Scientist: This site mixes exposed hydrophobic side chains with lysines and backbone groups that water already satisfies. How can a binder cover the greasy parts without stranding the polar ones? The target is a secretion system C-terminal sorting domain-containing protein from Flavobacteriaceae.

Its sequence is: MVDEFIWTDASTLSTENFENTEFSVYPNPASNGFVNITTASNEAINVSVFDVLGKKVLSQTINNRLNVSSLKSGVYILNLNQNGATTTKKLVIK

The starting minibinder, 94 residues long, is: SEAAELSPENVGRRAKVVVQLVRHLATDDEIKAYEVRDIVRKSRGYIRRVRRAARRSGSRRLFRFVRLFRRLLRILIRLYRAAKIADAIEEANQ

Predicted structure:
């Protein structure tokens, strides 16, 4: 599986395990220590934040706001899970 | 511990996240060249650490992850070059 991804360009790496549940993440870049995450559902969102080396640096269950004040400026990956549906977003913190 | 962080299991989990990061960067019209450059620098350091762990343990899985990360690094370098061009065009437009 991972070797197959290597043989294909990263631009063709569709995540087999995510579903585009229309999450909105703003502001991005974030500069005020928080990020709003909105969706069509009112249910809680399980958020995991990873640095660019894939280390999980934050994990939180939220309704609509993620506190990122502990994170240094840089590029991060958000994994957003709601009812088993997952979506990945790039987050930039100034 | 360093040994636990560089186990095939932990490195594999990180590899999945890094693949998704590269996918997002490949389609990100707003990524800045300096952001990609920083990712490249950090990735080189991590690859060295994983390679050392692979040599120490003889793990075939870790050697395969080194190969994966090297391929992802080559993609990141191409994205860096593209981002430099995009930044230059943006600067010329004000």
């Amino acid at each position: 599986m991972v070797d197959e991804f290597i043989w294909t360009d990263a631009s063709t790496l569709s995540t087999e395990n995510f579903e585009n549940t229309e999450f909105s993440v703003y502001p991005n870049p974030a500069s005020n220590g928080f990020v709003n995450i909105t969706t069509a559902s009112n249910e809680a969102i399980n958020v995991s934040v990873f640095d660019v080396l894939g280390k999980k640096v934050l994990s939180q269950t939220i309704n609509n706001r993620l506190n990122v004040s502990s994170l240094k400026s840089g590029v991060y990956i958000l994994n957003l899970n709601q009812n088993g549906a997952t979506t990945t977003k790039k987050l930039v913190i100034k | 511990s360093e040994a636990a962080e560089l186990s095939p299991e932990n490195v594999g989990r990180r590899a999945k996240v890094v693949v998704q990061l590269v996918r997002h960067l490949a389609t990100d019209d707003e990524i800045k060249a300096y952001e990609v450059r920083d990712i490249v620098r950090k990735s080189r350091g991590y690859i060295r650490r994983v390679r050392r762990a692979a040599r120490r343990s003889g793990s075939r899985r870790l050697f395969r992850f080194v190969r994966l990360f090297r391929r992802l690094l080559r993609i990141l370098i191409r994205l860096y070059r593209a981002a430099k061009i995009a930044d230059a065009i943006e600067e010329a437009n004000q």

Colleague: Every structure and outcome here is a computational prediction, and none comes from an assay.

Scientist: In the binder's third helix, Glu35 rests against target Val75 and Val92. Is glutamate 35 to arginine an upgrade over the start?

Colleague: No, it's predicted to be a large downgrade, so the start stays. No reliable bound arrangement emerges, which leaves the cause unclear.

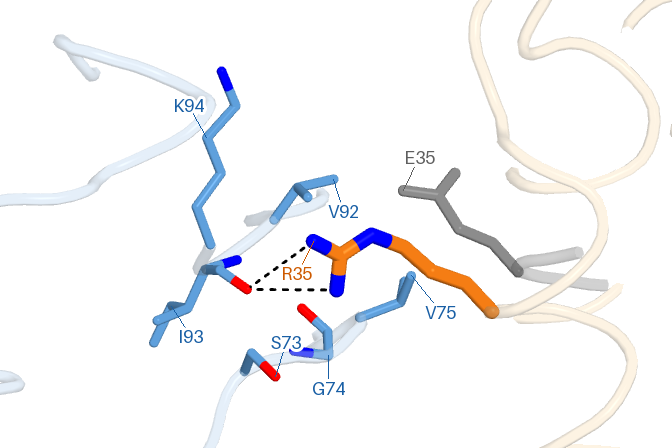
Glutamate 35 to arginine, with the old side chain gray, the new one orange, and target residues, including Val75 and Val92, blue. Each close-up shows one of several predicted models, with close polar atoms joined by dashes; the description keeps to bonds found in a majority of the models.

Scientist: Binder Asp28, in a loop, forms a salt bridge with target Lys90. If we change aspartate 28 to tryptophan, should we expect improvement?

Colleague: No, expect a decline. The binder's placement becomes uncertain, but a neutral indole cannot supply that charge pairing, which may explain the loss.

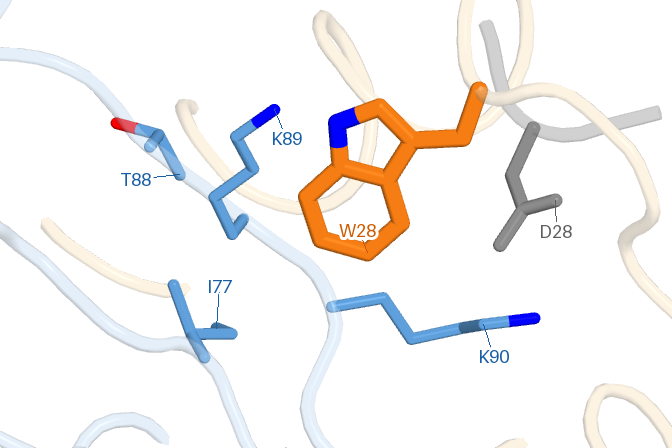
Aspartate 28 to tryptophan, near target Thr88, Lys89 and Lys90.

Scientist: Val18, in the binder's second helix, touches target Leu53. Tell me whether valine 18 to isoleucine leaves binding better or worse.

Colleague: Far better, by prediction, so this becomes the best design so far. Ile18 still meets Leu53, while the binder shifts and its Arg23 reaches target Trp7. The extra carbon may improve the hydrophobic fit.

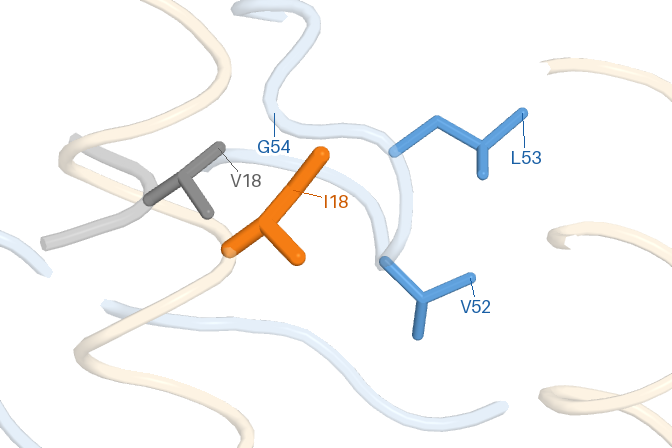
Valine 18 to isoleucine, beside target Val52, Leu53 and Gly54.

Scientist: Arg71, in the binder's fourth helix, grazes target Val2. Is arginine 71 to alanine enhancing, neutral or detrimental for affinity?

Colleague: Neutral in the predictions, so Arg71 stays. Alanine finds no lasting partner, and the binder shifts, separating its Arg23 from target Trp7. Neither contact seems essential.

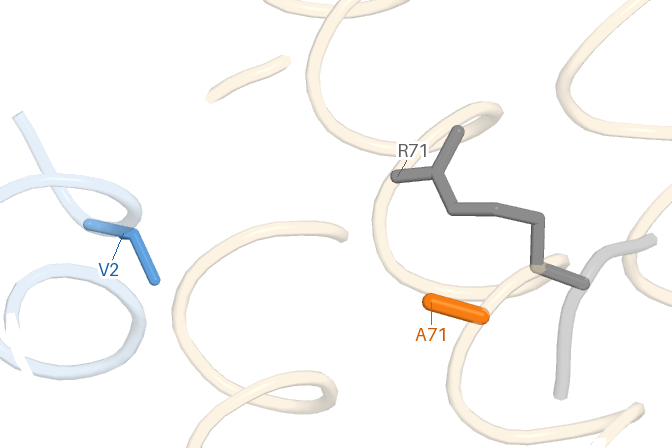
Arginine 71 to alanine, with target Val2.

Scientist: The binder's second helix only brushes target Lys90 with Leu25. Is leucine 25 to glutamate an upgrade over the best design so far?

Colleague: No, it's a steep predicted downgrade. Binder Glu25 and Glu35 both form salt bridges with Lys90, but the binder moves and loses its contact with target Trp7. Partly burying a carboxylate may cost more than those pairings repay.

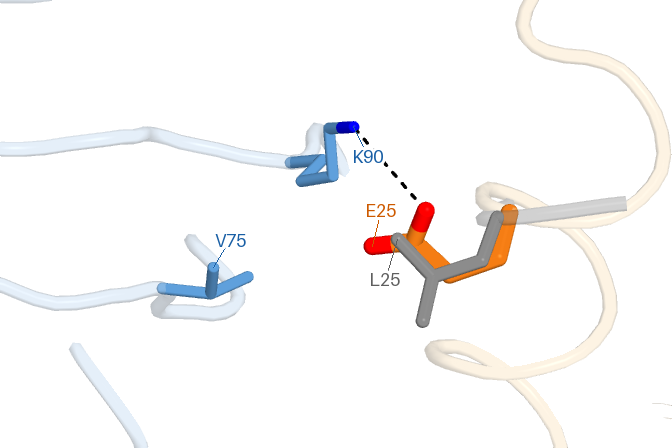
Leucine 25 to glutamate, near target Val75 and Lys90.

Scientist: Lys42, in the binder's third helix, now lies against target Leu53. Should we expect lysine 42 to tryptophan to help?

Colleague: No, expect a large decline. The complex cannot be modelled with confidence. Perhaps a rigid ring cannot fit where a flexible chain does.

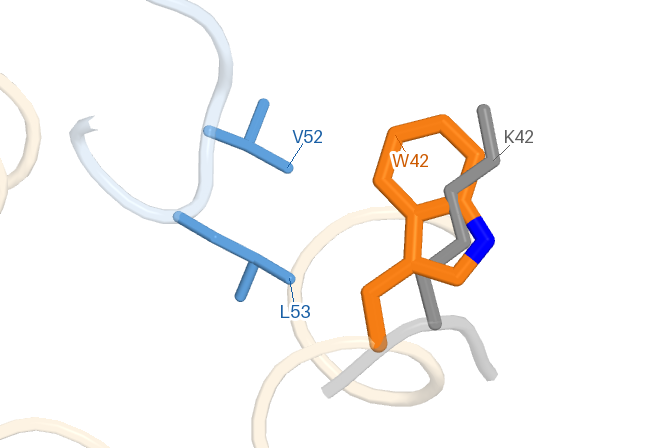
Lysine 42 to tryptophan, beside target Val52 and Leu53.

Scientist: Gln20, in the binder's second helix, makes glancing contact with target Thr88. Does glutamine 20 to tyrosine leave binding better or worse?

Colleague: Far worse, as computed. There is no trustworthy placement to inspect, so crowding by the aromatic ring is only a guess.

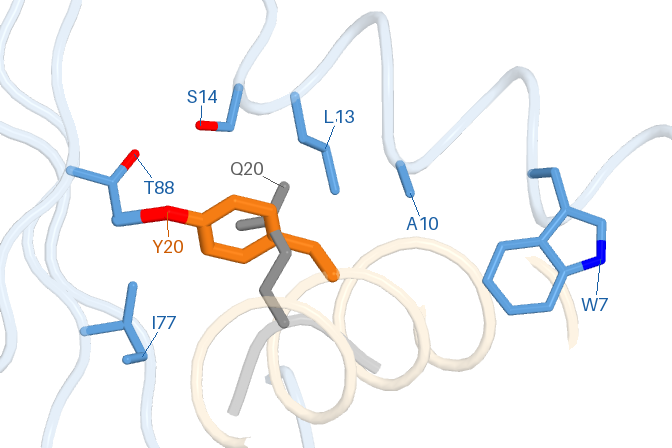
Glutamine 20 to tyrosine, with target Trp7, Leu13, Ile77 and Thr88.

Scientist: Ile39, in the binder's third helix, sits against target Val52 and Val75. How would you classify isoleucine 39 to glutamine?

Colleague: Detrimental to predicted affinity. Glutamine still touches Val52 and hydrogen bonds to its backbone, but leaves Val75 as the binder shifts. An amide is probably a poor replacement for hydrocarbon between valines.

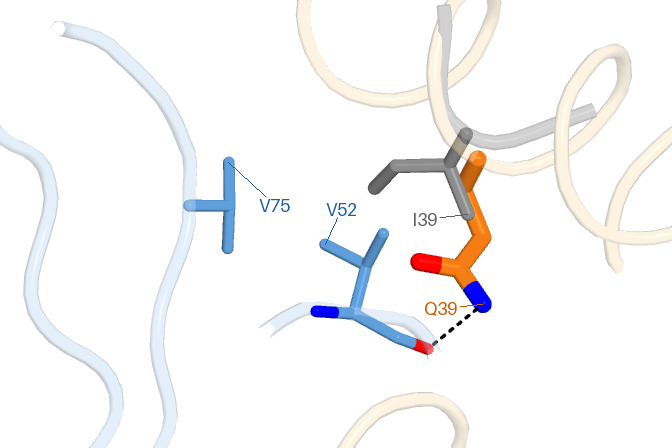
Isoleucine 39 to glutamine, beside target Val52 and Val75.

Scientist: Leu21, in the binder's second helix, nestles against target Val52 and Ile77. Is leucine 21 to tyrosine an upgrade?

Colleague: No, it's modelled as a major downgrade, with no convincing bound structure. This hydrophobic spot may lack both room for the ring and a partner for its hydroxyl.

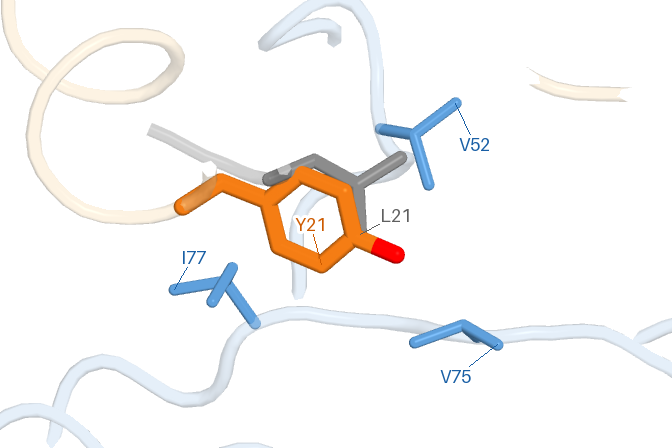
Leucine 21 to tyrosine, among target Val52, Val75 and Ile77.

Scientist: Binder Lys16, on the same helix, has no persistent contact with the target. Would lysine 16 to arginine improve things?

Colleague: No, expect no meaningful change, so Lys16 stays. Arginine also finds no regular partner, though the binder shifts and loses its contact with target Trp7. Exchanging positive side chains that largely face water probably matters little.

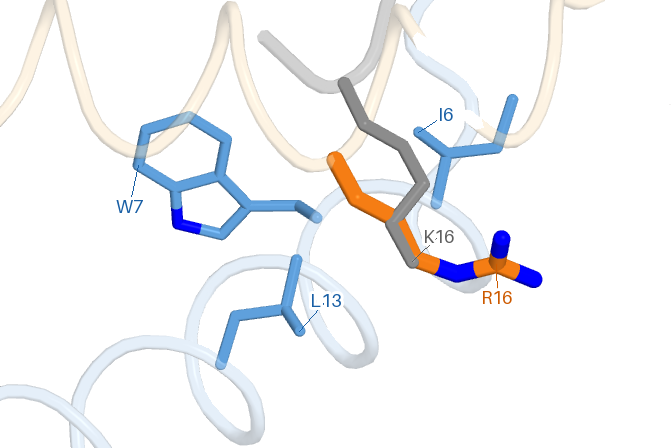
Lysine 16 to arginine, with target Ile6, Trp7 and Leu13.

Scientist: Next door, binder Val17 covers target Phe50, Gly54 and Ile77. Is binding better or worse after valine 17 to asparagine?

Colleague: Much worse, the predictions say. Asparagine keeps Phe50 and hydrogen bonds to the Gly54 backbone, but loses Ile77. The binder moves, and its His24 loses a hydrogen bond to target Thr88. This patch seems to need a nonpolar cover more than another hydrogen bond.

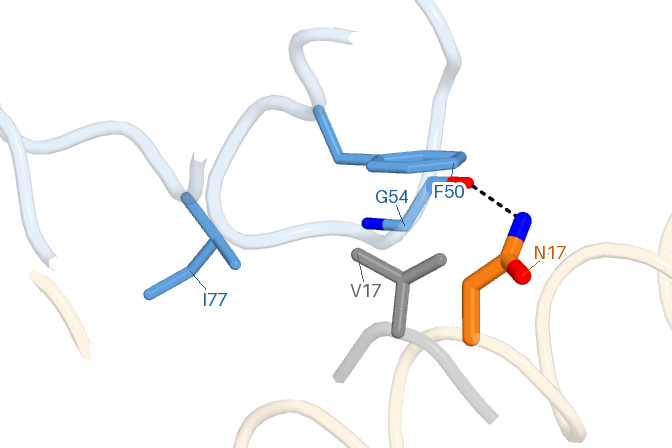
Valine 17 to asparagine, against target Phe50, Gly54 and Ile77.

Scientist: Back in the binder's loop, Asp28 still pairs with target Lys90. Classify aspartate 28 to glutamine for me.

Colleague: Detrimental, as modelled. Glutamine only skims Lys90, which pairs with binder Glu35 instead. In the shifted complex, binder His24 loses a hydrogen bond to target Thr88, and binder Ile39 leaves target Val75. Both neutral replacements fare worse, suggesting that negative charge matters here.

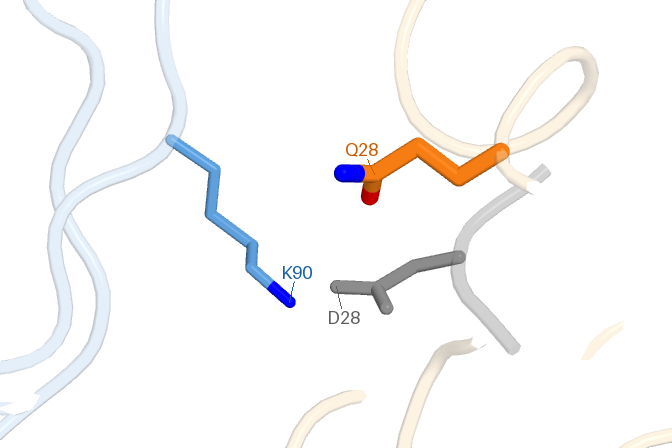
Aspartate 28 to glutamine, beside target Lys90.

Scientist: Ser43, in the binder's third helix, just reaches target Leu53. Is serine 43 to leucine an upgrade?

Colleague: Yes, a predicted upgrade, and Leu43 joins Ile18 in the best design so far. Leucine also makes only slight contact with Leu53, and binder Ile39 loses target Val75, so the contacts don't explain the gain. A less polar neighbor may simply suit Leu53.

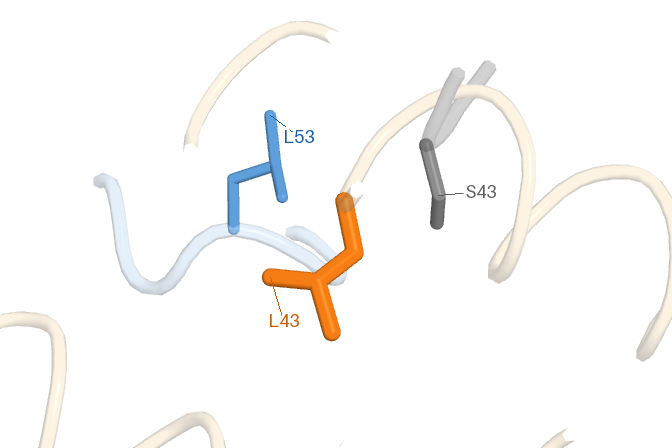
Serine 43 to leucine, near target Leu53.

Scientist: Leu25, in the binder's second helix, still only brushes target Lys90. If we introduce leucine 25 to phenylalanine, should we expect improvement?

Colleague: No, expect a decline. The ring presses against target Val75 and Lys90, so added contact is not enough. Since glutamate also does worse, this position may prefer a nonpolar side chain of moderate size.

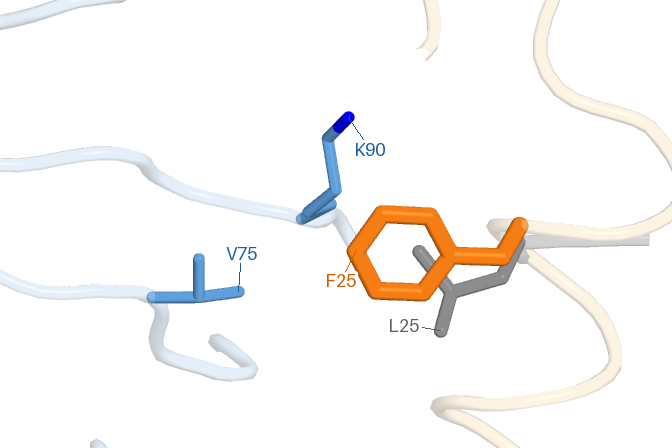
Leucine 25 to phenylalanine, beside target Val75 and Lys90.

Scientist: On that helix, binder Val19 meets target Ile6 and Ala10. Tell me whether valine 19 to isoleucine is better or worse.

Colleague: Neither; predicted binding looks about equal, and Val19 stays. Isoleucine keeps Ala10 but loses Ile6, suggesting that this spot tolerates either branched side chain.

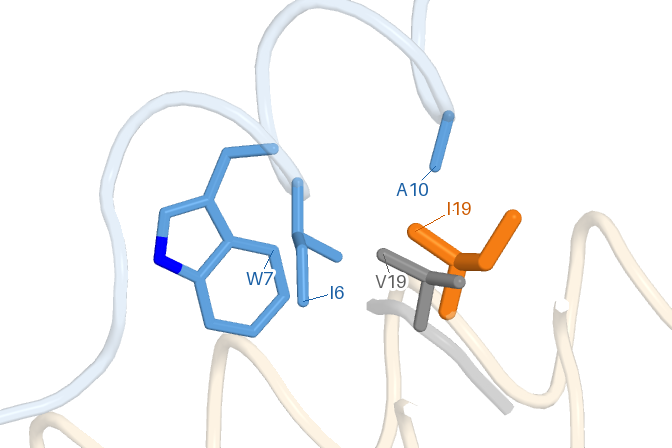
Valine 19 to isoleucine, with target Ile6, Trp7 and Ala10.

Scientist: In the best design so far, Glu35 on the third helix touches target Val75. How would you classify glutamate 35 to arginine here?

Colleague: Enhancing, by prediction, so Arg35 is carried forward. It lies along target Val75 and Val92, while binder Gln20, Asp28 and Ile39 settle against target Thr88, Lys90 and Val75, respectively. The same substitution does far worse in the starting design. Binder Ile18, Leu43 or both may seat the helix so that arginine's long chain can cover the valines.

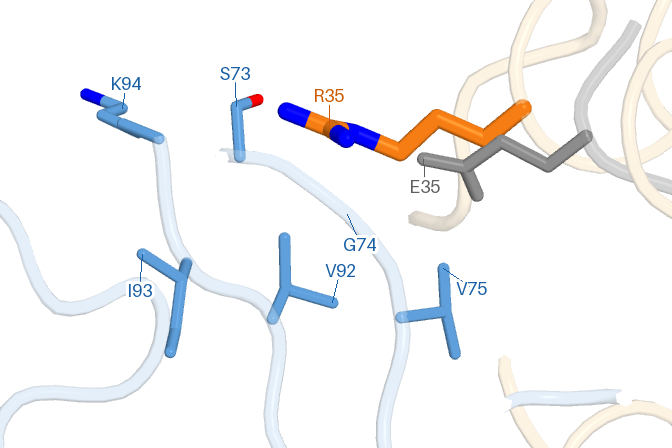
Glutamate 35 to arginine, with target Val75, Val92 and Lys94.

Scientist: Arg67, in the binder's fourth helix, has no consistent target partner. Is arginine 67 to leucine an upgrade?

Colleague: No, it's computed to be a sideways move and isn't kept. Leucine has no steady partner either, and binder Arg23 loses a hydrogen bond to target Thr88. The position probably lies outside the working interface.

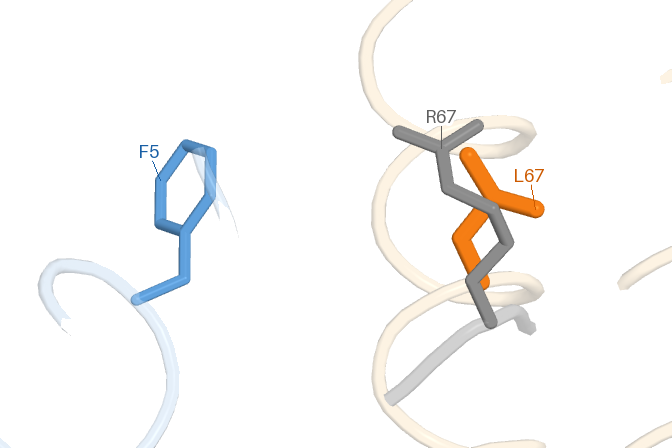
Arginine 67 to leucine, with target Phe5.

Scientist: His24, in the binder's second helix, hydrogen bonds to the backbone and side chain of target Thr88 and leans on target Lys89 and Lys90. Should histidine 24 to tryptophan improve the binder?

Colleague: No, expect a sharp decline. Tryptophan touches those residues and target Ile77 but lacks histidine's hydrogen bonds. Binder Gln20 also loses Thr88, and binder Arg14 loses its bond to the backbone of target Leu53. Bulk apparently cannot replace well-placed polar atoms.

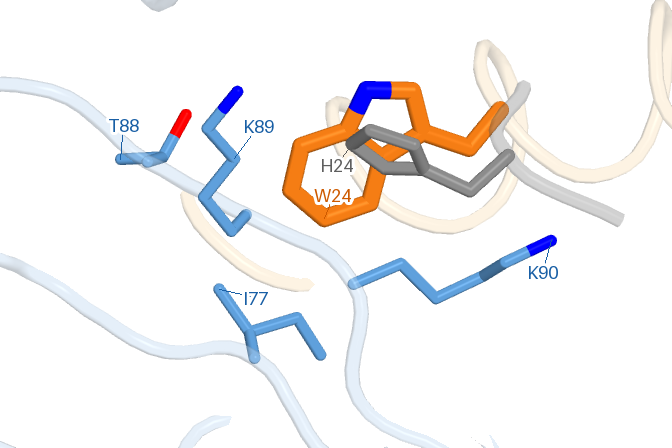
Histidine 24 to tryptophan, among target Ile77, Thr88, Lys89 and Lys90.

Scientist: Which design is best overall?

Colleague: The one combining valine 18 to isoleucine, serine 43 to leucine and glutamate 35 to arginine. It is predicted to bind far better than the start, with a confidently modelled interface.

Its sequence is: SEAAELSPENVGRRAKVIVQLVRHLATDDEIKAYRVRDIVRKLRGYIRRVRRAARRSGSRRLFRFVRLFRRLLRILIRLYRAAKIADAIEEANQ

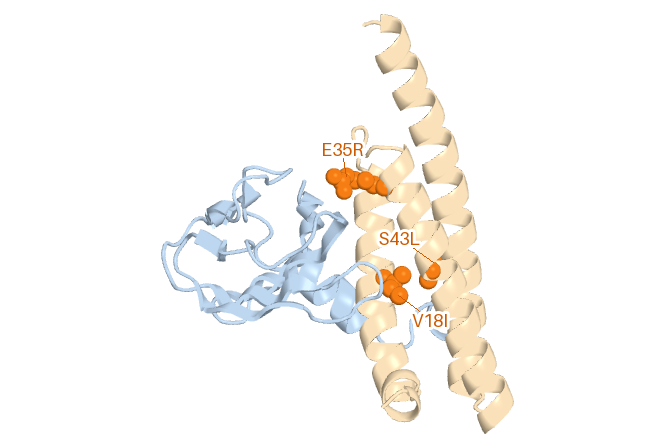
The whole final complex, with the target pale blue, the binder pale orange and side chains that differ from the start as orange spheres.

Scientist: So what does this target want from a binder?

Colleague: The predictions favor aliphatic side chains over its hydrophobic patch: binder Val17, Leu21 and Ile39 against target Phe50, Val52, Val75 and Ile77, and binder Ile18 and Leu43 near target Leu53, which binder Lys42 and Tyr46 also cover. Alongside, they favor specific polar partners, with binder Gln20 and His24 hydrogen bonding to target Thr88, and binder Asp28 pairing with target Lys90. Binder Arg35 suits target Val75 and Val92, but only in the right background.

They disfavor amides at binder positions 17 and 39, glutamate at 25, loss of the charge at 28, and bulkier aromatics at 20, 21, 24, 25 and 42. On this surface, a new hydrogen bond or salt bridge is not expected to make up for a lost hydrophobic fit.